The starting design is a helical minibinder of 93 residues, modelled against a DUF306 domain-containing protein from Lunatimonas.

Target: MTKKITVALLALGLLAYACQPDQDPPQIQSLAHTEWEVTGYLTASASAMHSSPIRYKLAFLSDSTFLLKLDANVLTGKFAYGSDGSFQILETKKTKDCCDNEYALEMEVIFKSATEFIIRQDRSTLMGDGELYLRRK

Starting design: QTEAERKRNRPKAILRRVKLSGKGKAKLKDQYKTAWRKAQYALFSAEDQKLTKEQIRAALEKAAEGIDNPQLREGLLNSLEGRVDQIAAENAQ

Computed backbone of the complex, before any changes:
């Protein structure tokens, strides 16, 4: 009879521990071989969401290289990511095709200026000169 | 709000204007960064839990409590209102 009470108290303790609020979740250690779709952005000057009109892909090809697909062009280059959520674009190279639309050009501006990359499971936010919202493929 | 007022009230613009020492500005920037991160996690949770607009706003107000500057707290909340509106609308579907 006392064993059931003991198990119940341990289960309550474990649930209370697992449900602690306001703790930052662990950041993933590596972006390598992850793929993301841009779902929307906020510009630095706007309070309104801009939902993505098509499925723009951001791929992290290794721990230091990325590919961002625009409408006509591909942006590739190098990045740095820390498990504290720090993020920086180090180098970029872009193909020379016409033409990317205004949404993709603004997305590129936010991405290239990013300083934070906050990730929880299949969702993420990049913060720079605006915010990019992403979902893992 | 006018476009000029929106630009003036952006968090980065507020941070540039505060009359604080270099150390005071650095502390306030760290408070803003921490609050912004908490706000992002609150928004992720709001999607999962299908929170209403009012519930999302309350969670963001709690995330912003660590900012000692009232104008910057309001700036953070205002900067995320479009995201709040989108999540709330999607949750209601």
């Amino acid at each position: 009879m006392t064993k059931k009470i003991t198990v119940a108290l341990l289960a309550l303790g474990l649930l209370a521990y697992a449900c602690q609020p306001d703790q930052d979740p662990p950041q993933i250690q590596s972006l390598a071989h992850t793929e993301w779709e841009v779902t929307g952005y906020l510009t630095a000057s706007a309070s309104a969401m801009h939902s993505s009109p098509i499925r723009y892909k951001l791929a992290f090809l290794s721990d230091s290289t990325f590919l961002l697909k625009l409408d006509a062009n591909v942006l590739t280059g190098k990045f740095a990511y820390g498990s504290d959520g720090s993020f920086q674009i180090l180098e970029t190279k872009k193909t020379k095709d016409c033409c990317d639309n205004e949404y993709a050009l603004e997305m590129e501006v936010i991405f290239k200026s990013a300083t934070e990359f906050i990730i929880r499971q299949d969702r993420s936010t990049l913060m720079g000169d605006g915010e990019l919202y992403l979902r893992r493929k | 709000q006018t476009e000029a007022e929106r630009k003036r009230n952006r968090p980065k613009a507020i941070l540039r204007r505060v009359k604080l020492s270099g150390k005071g500005k650095a502390k306030l920037k760290d408070q803003y960064k921490t609050a912004w991160r908490k706000a992002q996690y609150a928004l992720f949770s709001a999607e999962d839990q299908k929170l209403t607009k009012e519930q999302i706003r309350a969670a963001l107000e709690k995330a912003a409590e660590g900012i000692d500057n009232p104008q910057l707290r309001e700036g953070l909340l205002n900067s995320l209102e479009g995201r709040v509106d989108q999540i709330a609308a999607e949750n209601a579907q």

The binder lays its helix 3 across the target's strands. There Trp36, Tyr41 and Phe44 gather around the target's Ile118, while Lys33 and Arg37 pair with the target's Glu116, and Asp48 with its Arg123. From helix 5, the binder's Arg83 and Gln86 reach the target's Met49.

All structures and binding changes here come from computation, not from the lab. Every swap is made in the binder and judged against the baseline, the best design so far.

Q: Is Gly75 to Ala predicted to raise, lower or preserve binding?

A: Lower it. Neither residue at this helix 5 position keeps steady contact with the target. The binder's Gln40 loses its hydrogen bond to the target's Glu131, so the added methyl may act indirectly.

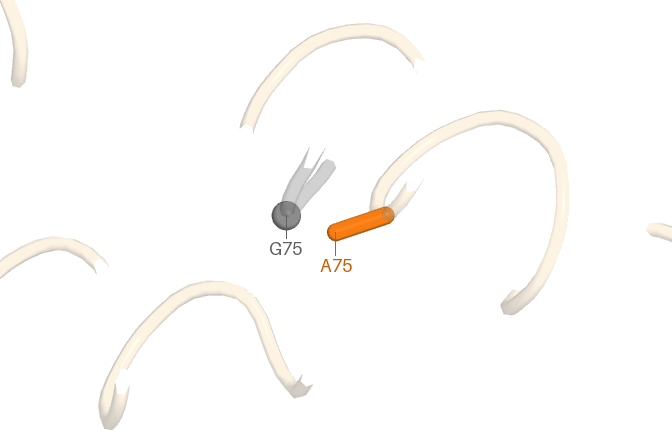
Gly75 to Ala, with no target residue near enough to draw; close-ups show old side chains in gray, new ones in orange and target residues in blue. Dashes in these pictures mark polar contacts in a single prediction; a bond that most other predictions lack is treated as absent in the text.

Q: How do Arg83 to Leu and Gln86 to Leu together affect the modelled bound state?

A: It is greatly destabilised, and the binder can no longer be placed reliably. Arg83 lay against the target's Met49 and Tyr133, while Gln86 touched Met49 and hydrogen-bonded to its Ser51. Leucines lack those polar tips, though either swap could be responsible.

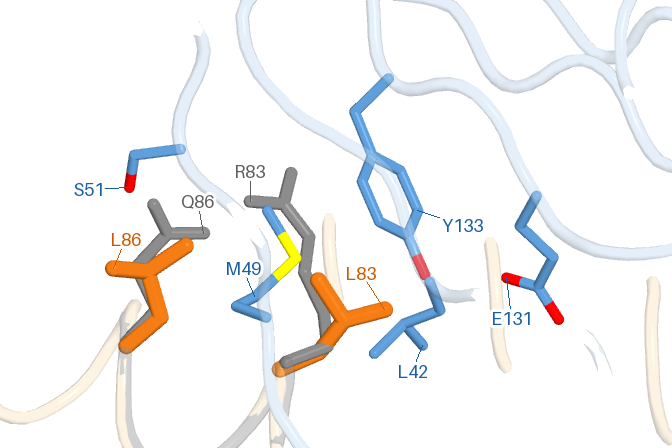
Arg83 to Leu and Gln86 to Leu, overlaid on the baseline pose near the target's Met49, Ser51 and Tyr133.

Q: True or false: Arg83 to Phe would cost some predicted binding.

A: True, a great deal, and the binder's position becomes uncertain. A ring might seem suited to the target's Met49 and Tyr133, but this site apparently asks for more than hydrophobic bulk, perhaps arginine's reach or charge.

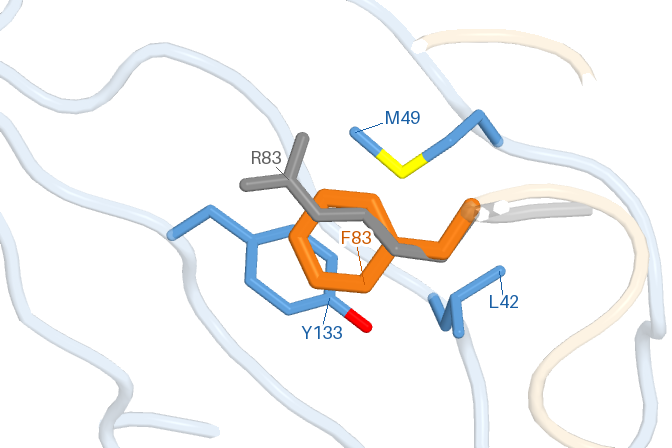
Arg83 to Phe, overlaid on the baseline pose beside the target's Leu42, Met49 and Tyr133.

Q: True or false: Arg6 to Ala with Arg83 to Lys makes a weaker binder in the model.

A: True, far weaker, with no dependable docking. Arg6, in helix 1, only grazed the target's Ser45. Lysine keeps the charge at 83 but lacks the flat guanidinium group, which may matter beside the target's Tyr133. The two swaps cannot be separated here.

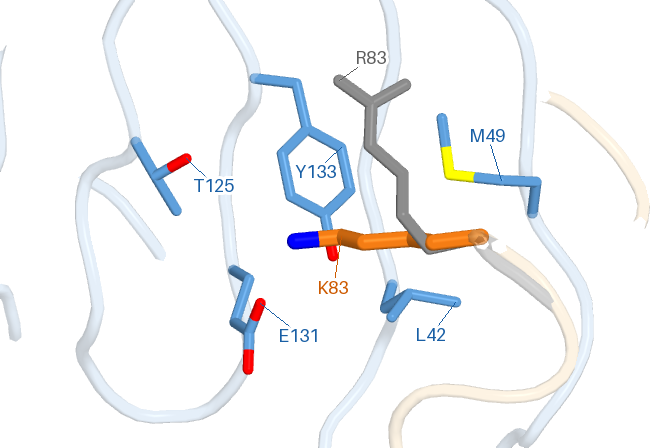
Arg83 to Lys, overlaid on the baseline pose near the target's Met49, Glu131 and Tyr133.

Q: Do Arg10 to Thr and Ser45 to Asp improve the predicted fit?

A: Yes, predicted binding improves, and this design becomes the baseline. Thr10, in a loop, touches the target's Ser45 as arginine did. On helix 3, the binder's Ser45 hydrogen-bonded to the target's Arg120, and Asp45 turns that into a salt bridge. The charge pairing plausibly outweighs small losses at the binder's Glu47 and Gln86, but neither swap is tested alone.

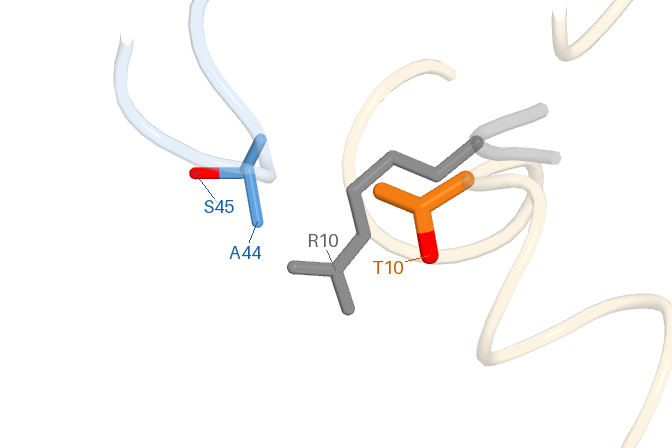
Arg10 to Thr beside the target's Ala44 and Ser45.

Q: Would you tag the prediction for Phe44 to Val as better, worse or a tie?

A: Worse by far, leaving no trustworthy placement. The helix 3 ring rested on the target's Arg120, Arg123 and Ser124. Short, branched valine probably cannot cover that surface, and it also suits helices poorly.

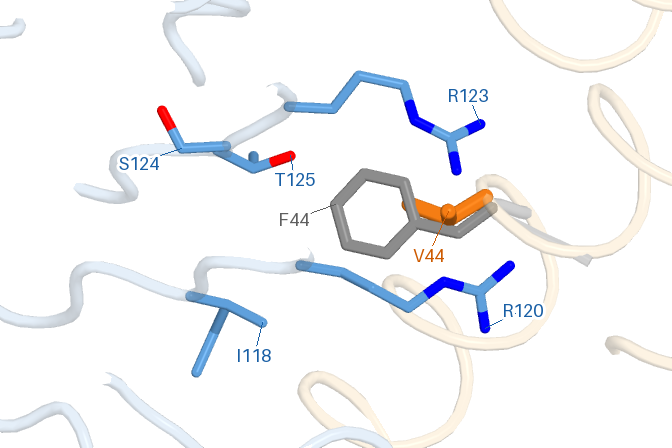
Phe44 to Val, overlaid on the baseline pose near the target's Ile118, Arg120, Arg123 and Ser124.

Q: Should we expect Arg37 to Glu with Asp48 to Pro to raise, lower or preserve binding?

A: Lower it sharply; the complex is no longer modelled with confidence. Arg37 paired with the target's Glu116 and bonded to its Asp84 backbone, while Asp48 bridged to its Arg120 and Arg123. Glutamate brings acid toward acid, and proline removes a charge and may distort helix 3. Either could suffice.

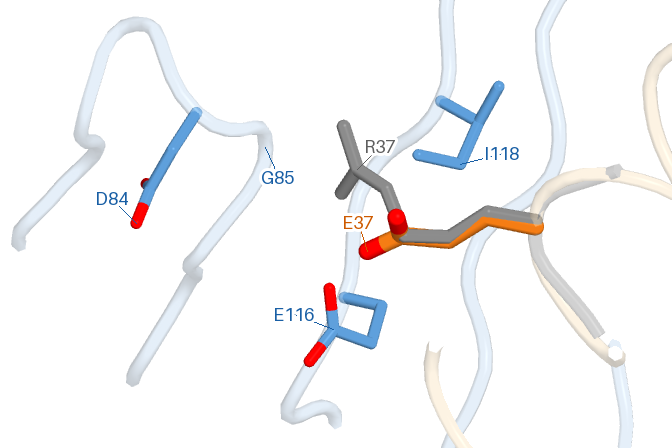
Arg37 to Glu, overlaid on the baseline pose near the target's Asp84, Glu116 and Ile118.

Q: What does Trp36 to Arg do to the computed bound state?

A: It stabilises it, and the swap joins Thr10 and Asp45 in the baseline. Tryptophan spread over the target's Glu116, Ile118, Thr125 and Met127 and hydrogen-bonded to its Glu131. Arginine keeps Met127, forms a salt bridge with Glu131 and bonds to the target's Gly128 backbone. Matching charge seems to count for more than broad coverage here. Elsewhere, the binder's Lys7 and Thr10 settle against the target's Ala46, while Lys12 loses its bridge to the target's Asp129.

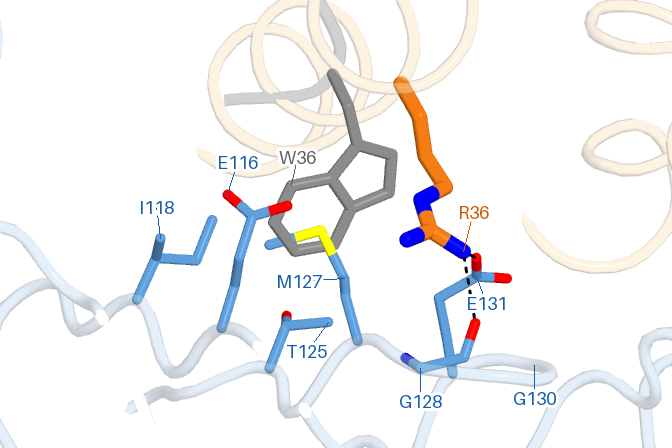
Trp36 to Arg among the target's Met127, Gly128 and Glu131.

Q: True or false: Leu80 to Met gives up some predicted binding.

A: True. This helix 5 leucine brushed the target's Leu42, Glu131 and Tyr133; methionine brushes only Glu131. The binder's Arg36 loses its salt bridge and Gln40 leaves the target's Tyr133, so Leu80 may help position its neighbours.

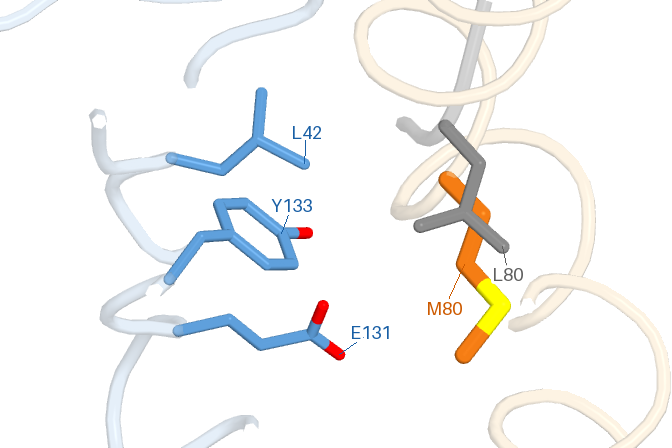
Leu80 to Met near the target's Leu42, Glu131 and Tyr133.

Q: True or false: Phe44 to Gln is expected to weaken binding.

A: True. In this baseline the ring covers the target's Ile118, Arg120, Arg123 and Ser124, and the residue's backbone bonds to Arg123. Glutamine keeps only Arg120, and the binder's Arg36 loses its salt bridge. Like valine, glutamine lacks the broad face this patch seems to favor.

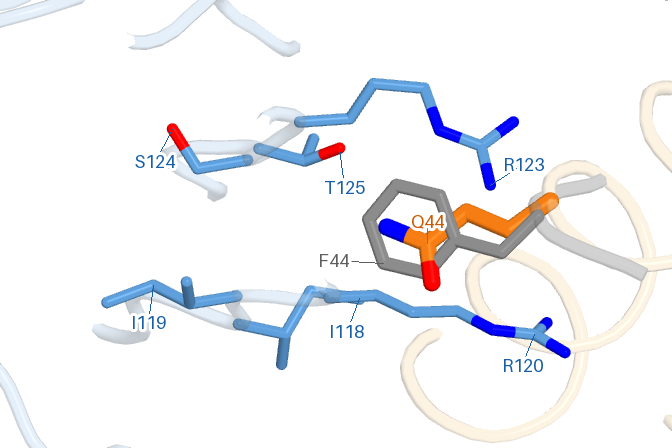
Phe44 to Gln beside the target's Ile118, Arg120, Arg123 and Ser124.

Q: Does Gln40 to Glu improve complementarity in the model?

A: No, predicted binding worsens. Gln40, on helix 3, touched the target's Thr125, Met127 and Tyr133, hydrogen-bonding to the tyrosine. Glutamate bonds to Thr125 instead and reaches the target's Ile118, but puts a negative charge near its Glu131. That repulsion is a likely cause.

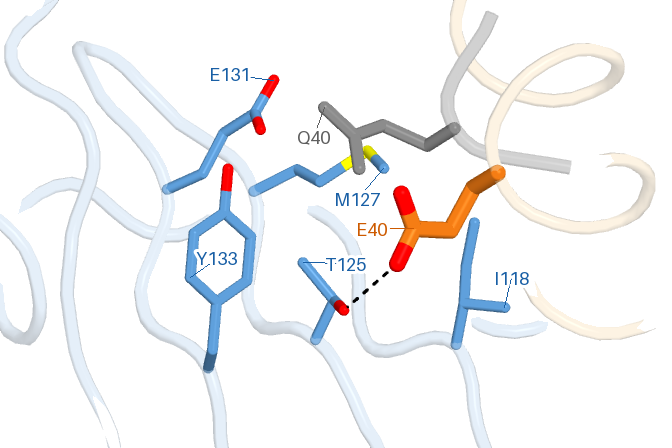
Gln40 to Glu among the target's Thr125, Met127, Glu131 and Tyr133.

Q: Better, worse or tie: what is predicted for Arg36 to Gln with Ser79 to Asp?

A: Much worse. Gln36 still touches the target's Met127 but loses the Glu131 salt bridge and the Gly128 backbone bond. On helix 5, Ser79 skimmed the target's Leu42 and Ser47, whereas Asp79 presses its charged side chain against nonpolar Leu42. Both changes could contribute.

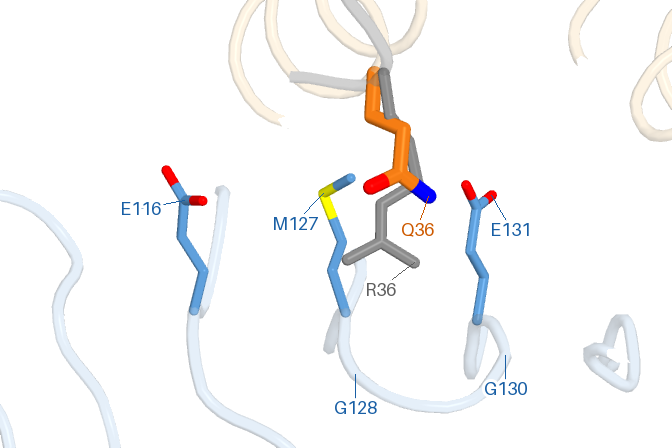
Arg36 to Gln near the target's Met127, Gly128 and Glu131.

Q: Does Arg6 to Tyr raise, lower or preserve computed binding?

A: It roughly preserves it, so the baseline keeps Arg6. Arginine now lies against the target's Ala46 and Ser47, while tyrosine only grazes Ser47. The binder's Lys7 and Thr10 also leave Ala46, suggesting that this edge contributes little.

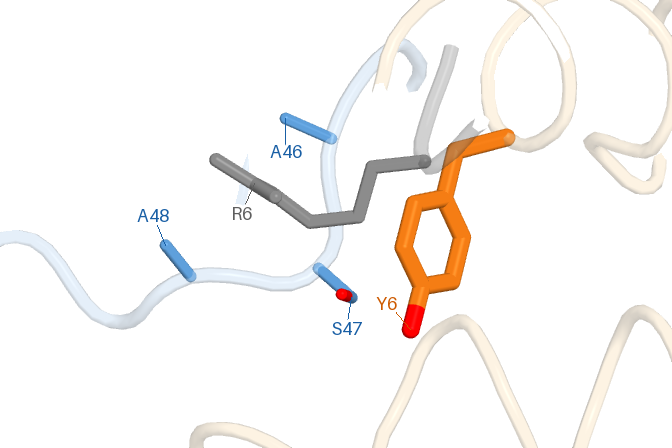
Arg6 to Tyr beside the target's Ala46, Ser47 and Ala48.

Q: How would you describe the modelled bound state after Arg6 to Gly and Arg83 to Ser?

A: Strongly destabilised. Gly6 makes only glancing contact with the target's Ser45. Ser83 hydrogen-bonds to the target's Tyr133 but no longer lies against that ring or Met49. The earlier designs make position 83 the likelier cause, though glycine could also loosen helix 1.

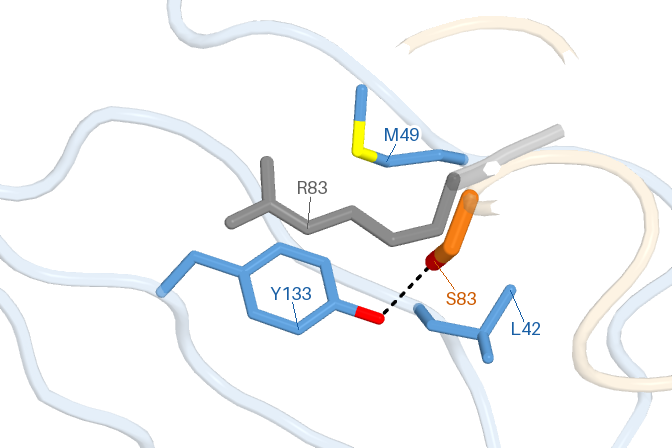
Arg83 to Ser near the target's Leu42, Met49 and Tyr133.

Q: True or false: Phe44 to Glu would cost binding, according to the prediction.

A: True, and the loss is large. Glutamate touches the target's Arg120 and Arg123 and even forms a salt bridge with Arg120, but gives up the target's Ile118 and Ser124. With valine and glutamine also faring worse, the ring's coverage appears more valuable than a complementary charge.

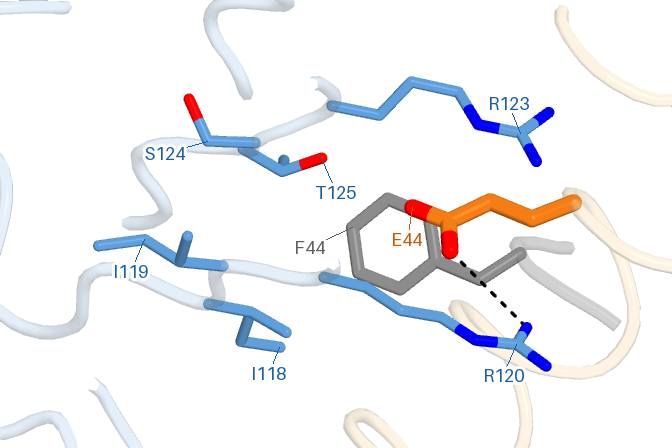
Phe44 to Glu beside the target's Ile118, Arg120, Arg123 and Ser124.

Q: True or false: Ser79 to Asp alone makes a weaker predicted binder.

A: True. Aspartate turns serine's light touch on the target's Ser47 into firm contact and a hydrogen bond. However, the binder's Arg36 and Arg37 lose their bonds to the target's backbone, perhaps because the pose shifts. The drop is smaller than when Gln36 came along, suggesting that losing Arg36 added its own cost.

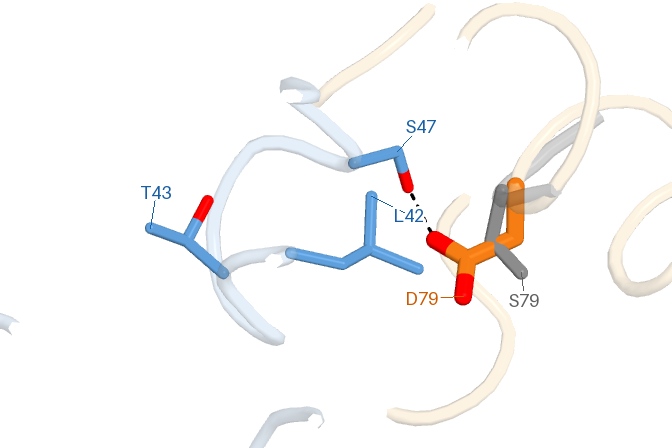
Ser79 to Asp near the target's Leu42, Thr43 and Ser47.

Q: Do Thr10 to Asn and Arg36 to Thr give a better modelled fit?

A: No, predicted binding worsens greatly. Asn10 leaves the target's Ala46 and only brushes its Ala44 and Ser45. Thr36, like Gln36, keeps the target's Met127 without the links to Glu131 and Gly128. That repeated loss points toward position 36, although Asn10 may share the blame.

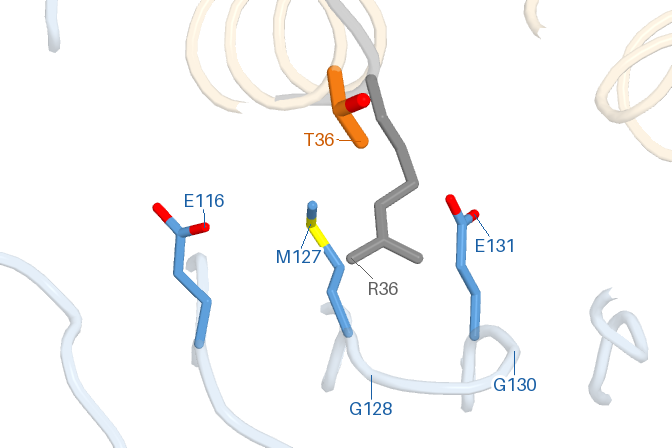
Arg36 to Thr near the target's Met127, Gly128 and Glu131.

Q: Is the prediction for Ile14 to Val better, worse or a tie?

A: About a tie, and Ile14 stays. Neither side chain at this helix 2 position steadily meets the target. Some contacts shift elsewhere, but trimming one methyl group has little net effect in the model.

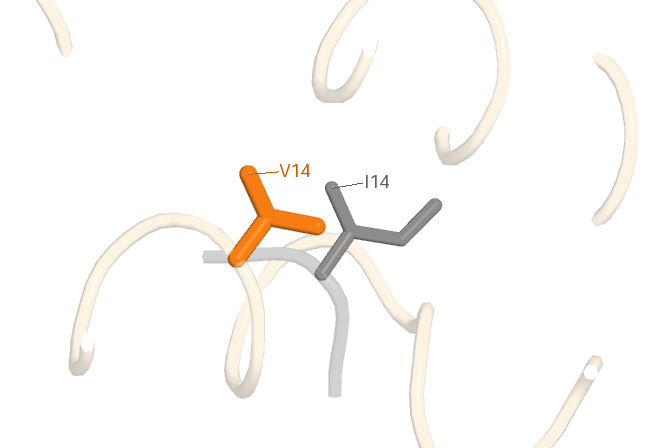
Ile14 to Val, with no target residue close enough to show.

The best design overall carries Arg10 to Thr, Trp36 to Arg and Ser45 to Asp. It is predicted to bind far better than the start, with a confidently modelled interface.

Final design: QTEAERKRNTPKAILRRVKLSGKGKAKLKDQYKTARRKAQYALFDAEDQKLTKEQIRAALEKAAEGIDNPQLREGLLNSLEGRVDQIAAENAQ

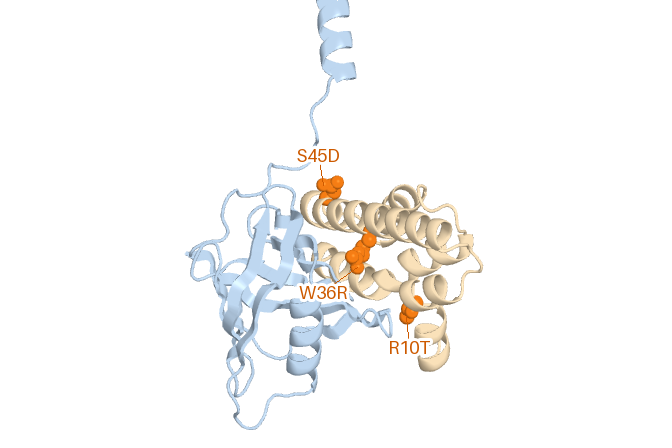
The final complex, with the target in pale blue, the binder in pale orange and the changed side chains as orange spheres.

For this target, the predictions favor a helix 3 whose charges mirror the surface beneath it. Arginines at binder positions 36 and 37 meet the target's Glu131 and Glu116, while acids at 45, 47 and 48 meet its Arg120 and Arg123. Of these, only position 36 is tested alone. Between the two groups, the predictions favor neutral Gln40 by the target's Tyr133 and the aromatic Phe44 over its Ile118 and arginines. On helix 5, they favor Arg83 against the target's Met49 and Tyr133, with Leu80, Ser79 and Gly75 left in place. Positions 6 and 14 tolerate the single swaps tried.

The predictions argue against acids at 40, 44 or 79, against giving up the ring at 44, and against replacing Arg83 or trading Arg36 for a short, neutral residue. A new hydrogen bond or salt bridge appears to help only when it does not cost more valuable contacts.